# Designing a minibinder for a Streptomyces RAMA domain protein

The target is a RAMA domain-containing protein from Streptomyces, possibly a single domain of it: MTTGPETVEFDETQIGRGLKPVAQHGRVVVANGVVELYGDGGEPVDRAPAGAVVAKPMAVTFGQNLALTMNGTRWNVSPGWGRHVGRPSAMWAMFGIRRQVKALHAAIEAHAGRTPAG

The starting binder has 74 residues: MTLKELKEEIKKMGSPIAYFLVYDVIKQSKKHGLSEKEGLEFLKEKLDELKKYGFEDDEKYKKLYKDVEEMIEN

The two are predicted to dock like this:
């Protein structure tokens, strides 16, 4: 069942549409060539084959958010954001949100077969 | 309203994109000695860039944009 690229999961993920929050402590799972978004309560938000997902880091936030277009919906996600909610602002520097965005983006591309090294 | 007050309002709004933009503007303003108005103008530029992602029809975006414009004028 799990043959292929490794399953990766990103916890504490903010999920939004425009500036509208959908989840503050969600999760993104990239497994078996599928991208899945889960809300704060673990409820499914959306899912699509990675090959049908357009993923672009948002330059306006210096790569702190990843724009995900899937199933005709434009989501934006920020892995690790949930660790900042209700915490001192210094924690922003410690979590490396940009690194998590890069990792999520790379995982989606690998599962879609769009990167040579996978 | 000030950038500091806007940051507090945005924390309660629950939009990480808006929060991060204001947080980053405040941080950059301290690092580079930007005035409050210079910071607000920088924030407006970032909000204008959000239009590339289809944000202009979002009600929260429209309100935030209007609030920032009012802050620049006052």
């Amino acid at each position: 069942m799990t043959t292929g690229p490794e399953t990766v999961e990103f916890d504490e993920t903010q999920i939004g549409r425009g500036l509208k929050p959908v989840a503050q402590h969600g999760r993104v799972v990239v497994a078996n060539g599928v991208v899945e978004l889960y809300g704060d309560g673990g409820e499914p938000v959306d899912r699509a084959p990675a090959g049908a997902v357009v993923a672009k880091p948002m330059a306006v936030t210096f790569g702190q958010n990843l724009a995900l277009t899937m199933n005709g919906t434009r989501w934006n996600v920020s892995p690790g954001w949930g660790r900042h909610v209700g915490r001192p602002s210094a924690m922003w520097a410690m979590f490396g949100i940009r690194r998590q965005v890069k990792a999520l983006h790379a995982a989606i591309e690998a599962h879609a077969g769009r990167t040579p090294a996978g | 309203m000030t950038l500091k007050e806007l940051k507090e309002e945005i924390k309660k709004m629950g939009s990480p994109i808006a929060y991060f933009l204001v947080y980053d503007v405040i941080k950059q303003s301290k690092k580079h000695g930007l005035s409050e108005k210079e910071g607000l103008e920088f924030l407006k530029e970032k909000l204008d860039e959000l239009k590339k992602y289809g944000f202009e029809d979002d009600e929260k975006y429209k309100k935030l944009y209007k609030d920032v414009e009012e802050m620049i004028e006052n």

The site spans target strands carrying L19's neighbors R17 and K20, along with N65 and N76, loops bearing L19 itself and M58 through F62, and the helical residue W81. The binder's second helix lies across it, its third helix covers target V60, and residues from its loops and outer helices gather around target L19.

Every structure and outcome here comes from computer prediction, with no laboratory measurement behind it. Each variant mutates the best design so far and is compared with it.

## 1. I17Y

What happens when I17, in the binder's second helix, becomes tyrosine? The variant ranks far lower and is dropped. The isoleucine sits among target L19, M58, N65 and N76, whereas the tyrosine version has no reliably predicted binding mode. A bulky ring probably cannot fit this enclosed spot.

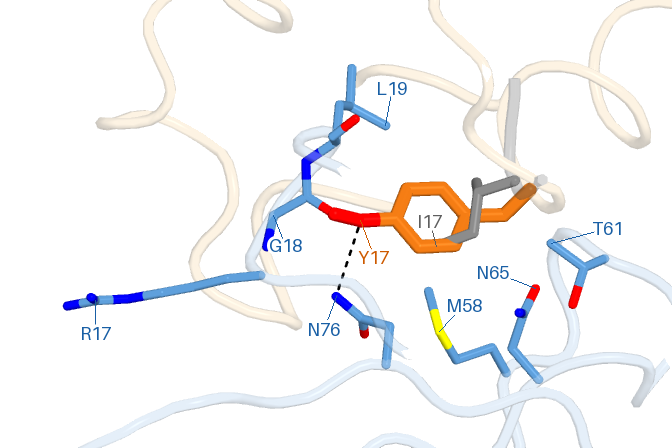
I17Y near target L19, M58, N65 and N76, with the old side chain gray, the new one orange and target residues blue. The close-ups each come from a single predicted structure, whose polar contacts are dashed; only those that persist from model to model count as bonds in the text.

## 2. S15R

How does S15R, in the loop before the second helix, fare? It is expected to reduce affinity sharply and is not kept. The serine touches target L19 and hydrogen-bonds to its backbone. With arginine, the binder cannot be placed with confidence, suggesting that a long, charged side chain is a poor fit so close to the target backbone.

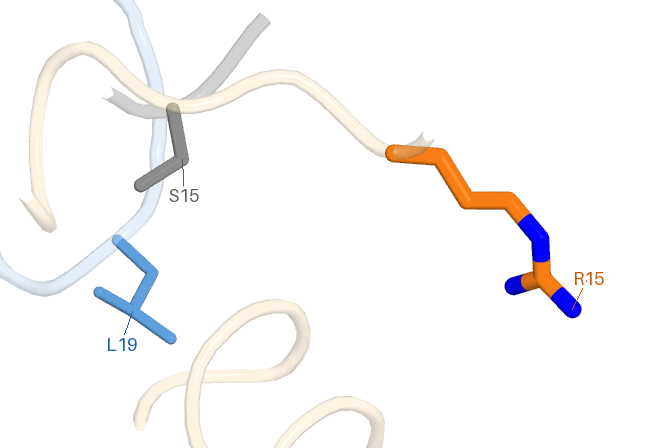
S15R overlaid on the earlier design's pose, beside target L19.

## 3. I17V

What about valine at binder position 17? I17V ranks higher and is carried forward. Valine keeps the contacts with target L19, M58 and N65, and trades N76 for T61. Binder G14 gains a backbone hydrogen bond to target Q14 and binder P16 reaches target S78, although binder Y53 loses its bond to the target's A59 backbone. One carbon fewer may let the helix settle more snugly, consistent with the result for tyrosine.

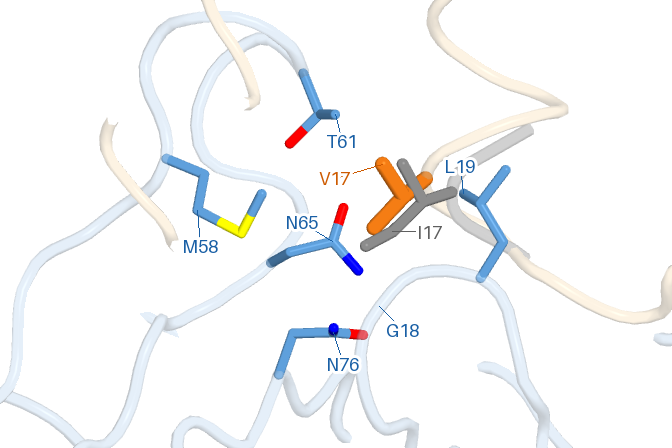
I17V among target L19, M58, T61, N65 and N76.

## 4. G14N and D58I

What follows from pairing two loop mutations, G14N and D58I? Predicted affinity falls steeply, and both are discarded. Binder G14 makes backbone hydrogen bonds to target Q14 and Q24, while binder D58 rests on target G18 and bonds to the L19 backbone. The variant has no dependable pose. Asparagine could restrict a turn that needs glycine, and isoleucine has no hydrogen-bonding side chain, but their effects cannot be separated.

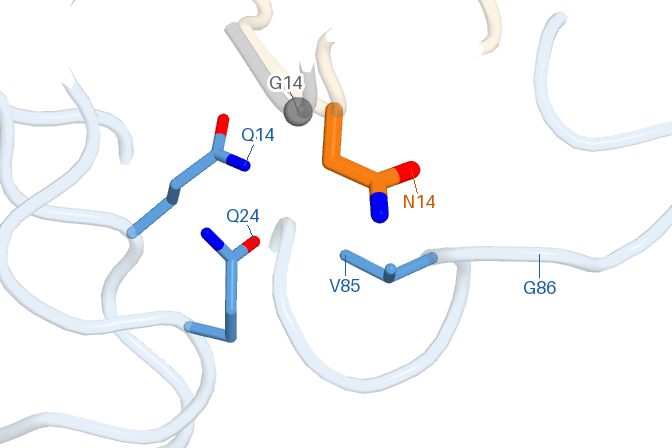
G14N near target Q14, Q24, V85 and G86.

## 5. Y19M

How does the binder respond to Y19M in its second helix? This variant ranks much lower, so tyrosine stays. Both side chains touch target W81, but with methionine the binder shifts and its Y53 loses contact with target A67. A flat, rigid ring may brace against tryptophan better than a flexible chain does.

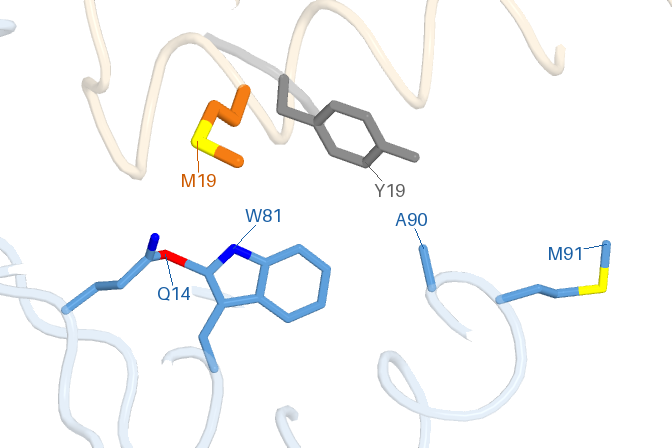
Y19M with target Q14, W81, A90 and M91.

## 6. V17E and L50F

What if V17E in the second helix accompanies L50F in the third? A large loss of affinity is predicted, and neither is retained. Binder V17 nestles against target L19, M58, T61 and N65, while binder L50 only grazes target M58 and V60. No convincing complex emerges for the variant. Burying a charge at position 17 is a plausible cause, though the larger phenylalanine could contribute too.

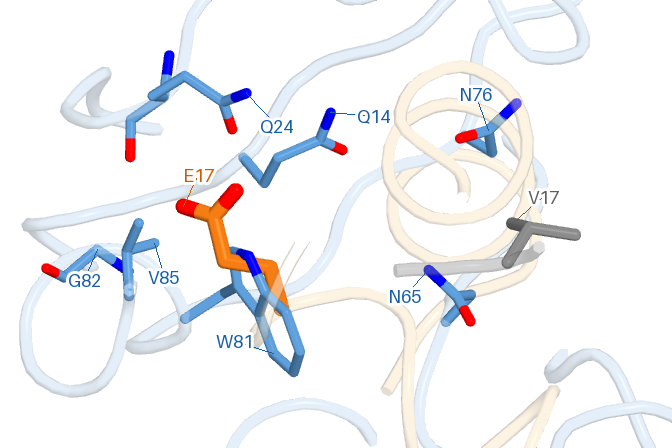
V17E overlaid on the earlier design's pose, with target Q14, Q24, N65, N76 and W81.

## 7. M13R and K60N

Where do M13R in the first helix and K60N in the fourth leave the design? It ranks lower, and the pair is set aside. Binder M13 lies against target L19, whereas arginine merely brushes target P21 and Q24. Asparagine at binder position 60 keeps lysine's contacts with target L19 and K20.

Elsewhere, binder K11 and Y53 gain bonds to the target backbone at R87 and A59, and binder V17 reaches target N76. Binder S15 and Y53, however, lose their packing on target L19 and A67, respectively. Thinner coverage of L19 may outweigh the gains, but neither mutation is tested alone.

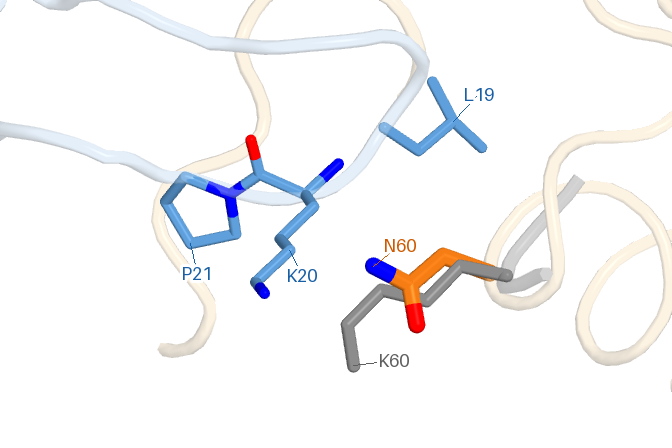
K60N beside target L19, K20 and P21.

## 8. P16S

What does P16S do at the start of the second helix? It is expected to enhance affinity and joins I17V in the best design so far. Proline rests against target Q14, S78 and W81. Serine still touches W81 and adds hydrogen bonds to target Q14 and N65, including one from its backbone to Q14. Binder V17 and L64 also pick up target N76 and L19, respectively. Serine offers a hydroxyl and a backbone NH, both absent from proline, which likely suits this polar patch.

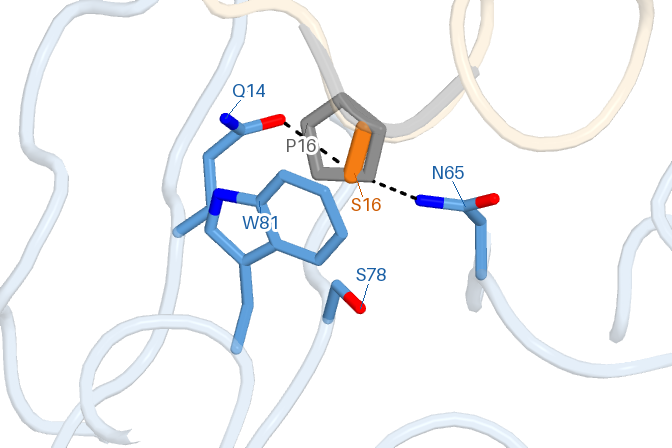
P16S among target Q14, N65, S78 and W81.

## 9. Y23Q and E49F

How do Y23Q in the second helix and E49F in the third work together? The combination ranks far lower and goes no further. Binder Y23 contacts target M94 and binder E49 contacts target V60, but the variant's placement is too uncertain to show what replaces these interactions. Either losing one ring or adding the other could be responsible.

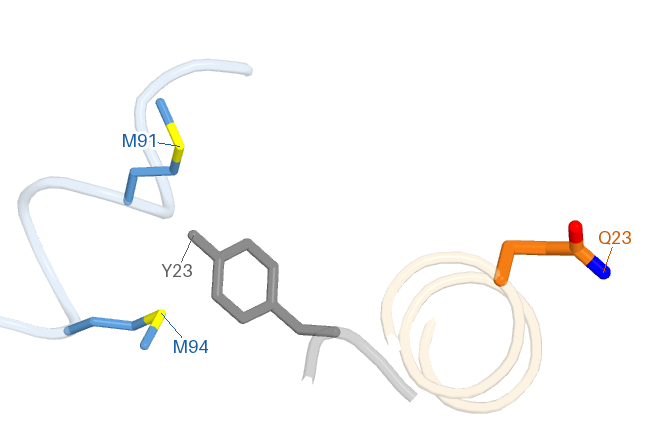
Y23Q overlaid on the earlier design's pose, near target M91 and M94.

## 10. D58Y

What is the effect of D58Y, in the loop before the fourth helix? Modelled affinity drops substantially, so aspartate remains. Tyrosine barely reaches target L19, giving up aspartate's contact with target G18 and its hydrogen bond to the L19 backbone. Binder S15 gains a bond to that backbone, but binder M13 loses contact with L19. A short polar side chain seems to suit this spot, which would also fit the earlier variant containing D58I.

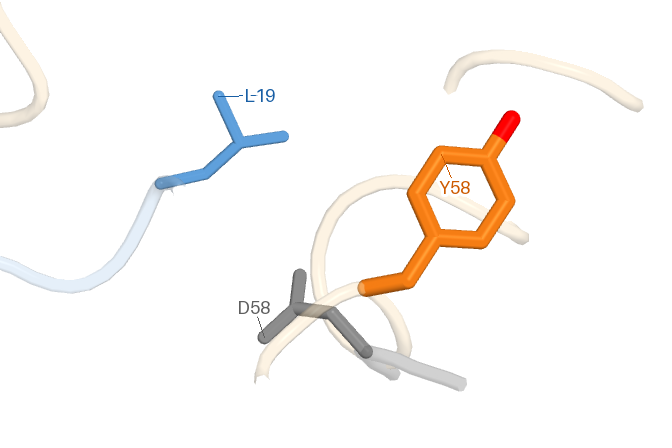
D58Y beside target L19, with the earlier binder overlaid on the new pose.

## 11. Y61R

And Y61R, in the fourth helix? It ranks well below the best design so far and is abandoned. Binder Y61 leans on target L19, and with arginine the prediction settles on no clear arrangement. The ring may both shield the leucine and support the binder's own fold, jobs that a charged chain would do poorly.

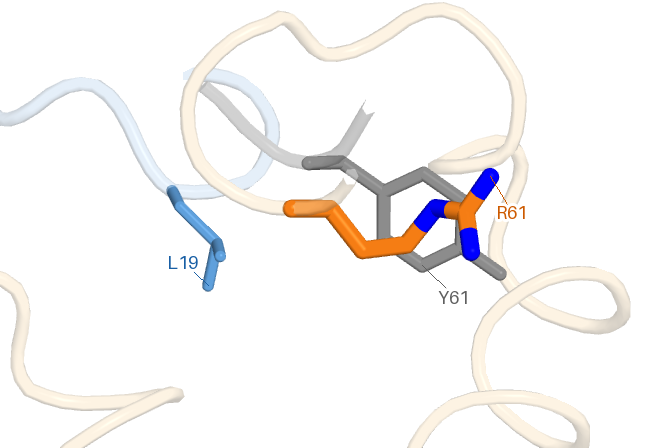
Y61R next to target L19.

## 12. A18S

What comes of A18S in the second helix? The mutation is expected to reduce affinity greatly and is left behind. The alanine's methyl group meets target L19, while the serine variant has no trustworthy pose. Only a hydroxyl is added, but it may be costly to bury beside a leucine, and serine is also less favorable in mid-helix.

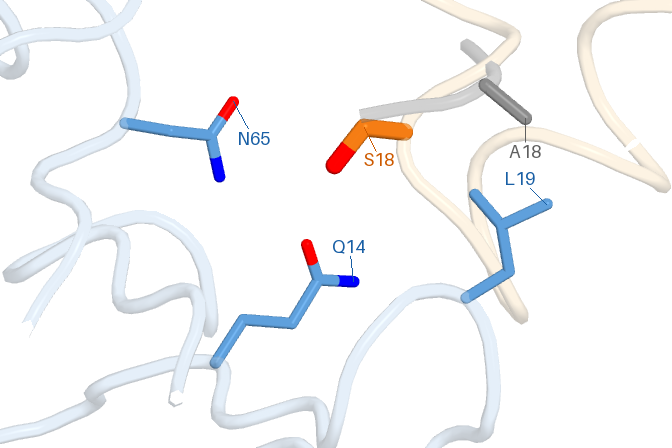
A18S with target Q14, L19 and N65.

## 13. F55V

How does F55V, in the loop after the third helix, compare? It ranks far lower, and phenylalanine is kept. The ring spans target G18, L19 and M58, and without it the binder's position becomes uncertain. Valine is also hydrophobic but is probably too short to bridge these residues.

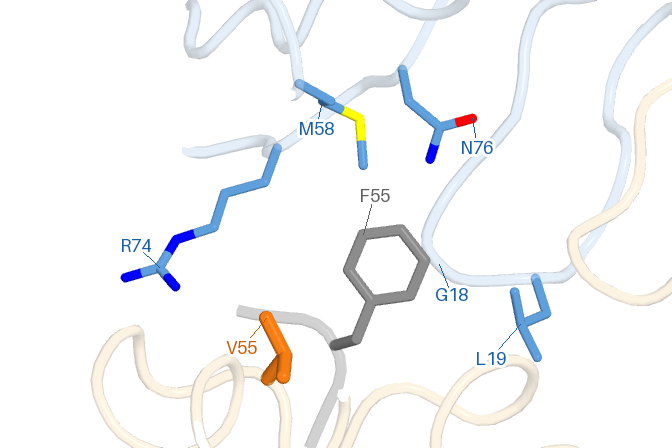
F55V overlaid on the earlier design's pose, with target G18, L19, M58, R74 and N76.

## 14. K7L

What does K7L, in the first helix, bring? The variant ranks higher and becomes the best design so far. Neither lysine nor leucine makes lasting contact with the target, so the interface does not explain the gain. Leucine might stabilize the binder itself, but that is conjecture.

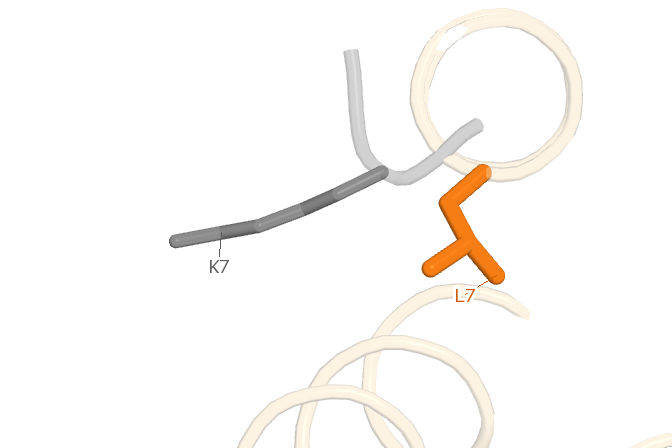
K7L, with no target residue near enough to be drawn.

## 15. K46L

What about the same exchange in the third helix, K46L? This one is expected to reduce affinity and is not adopted. Both side chains touch target V60, so the contacts leave the decline unexplained. A more hydrophobic residue beside a hydrophobic partner is not automatically an improvement.

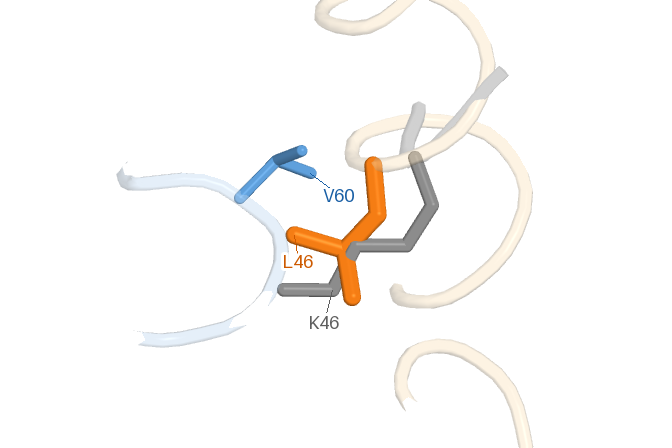
K46L beside target V60.

## 16. Y19F and K52E

What results from Y19F in the second helix together with K52E in the third? The variant ranks higher, and both mutations are kept. Phenylalanine preserves tyrosine's contact with target W81 and adds target S89 and W92. Unlike the methionine tried earlier, it retains a ring, and shedding the hydroxyl may help it fit between the tryptophans. Binder K52 has no steady partner, whereas glutamate forms a salt bridge with target K56. Both changes are chemically sensible, and neither can take sole credit.

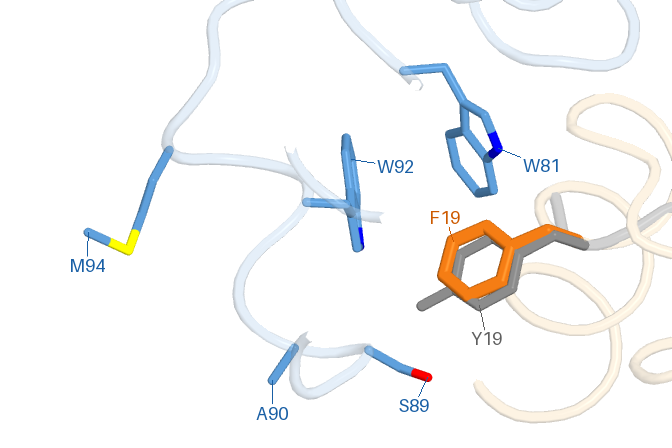
Y19F with target W81, S89, A90, W92 and M94.

## What this target wants from a binder

The best design overall carries K7L, P16S, I17V, Y19F and K52E. It ranks far higher than the start, and its interface is predicted with confidence.

Its sequence is: MTLKELLEEIKKMGSSVAFFLVYDVIKQSKKHGLSEKEGLEFLKEKLDELKEYGFEDDEKYKKLYKDVEEMIEN

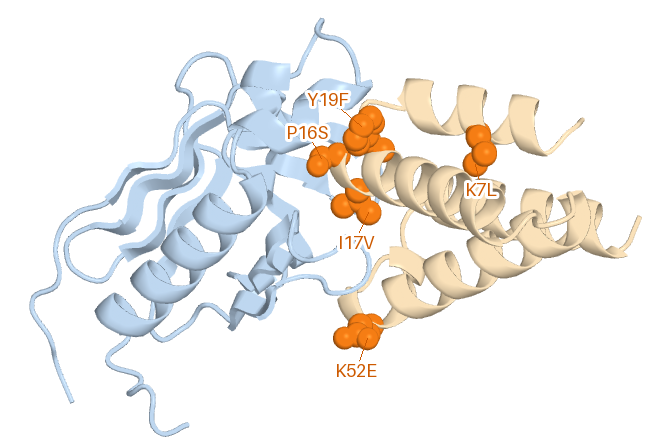
The final complex, with the target pale blue, the binder pale orange and side chains that differ from the start as orange spheres.

The predictions favor a close, largely nonpolar fit around target L19 and M58. On the binder, that means a compact valine at 17, alanine retained at 18 and aromatic rings at 55 and 61, with M13 adding cover. They also favor a ring at binder position 19 against target W81 and W92. Binder F20 and Y23 extend this aromatic surface to target F62, while the third helix covers target V60, preferring lysine to leucine at 46.

Around these patches, the favored residues are small or polar. Binder G14 and S16 hydrogen-bond to target Q14, with S16 also reaching target N65 and S78. Binder S15 sits close to target L19, and binder D58 bonds to that residue's backbone. Glutamate at binder position 52 complements target K56, though it is only tested alongside Y19F, and leucine at 7 is favored for reasons the contacts do not reveal.

The predictions argue against bulky side chains at binder positions 15, 17 and 58, against replacing the rings at 19, 55 and 61 with the nonaromatic residues tried, and against putting charge or even a hydroxyl into the nonpolar contacts around target L19.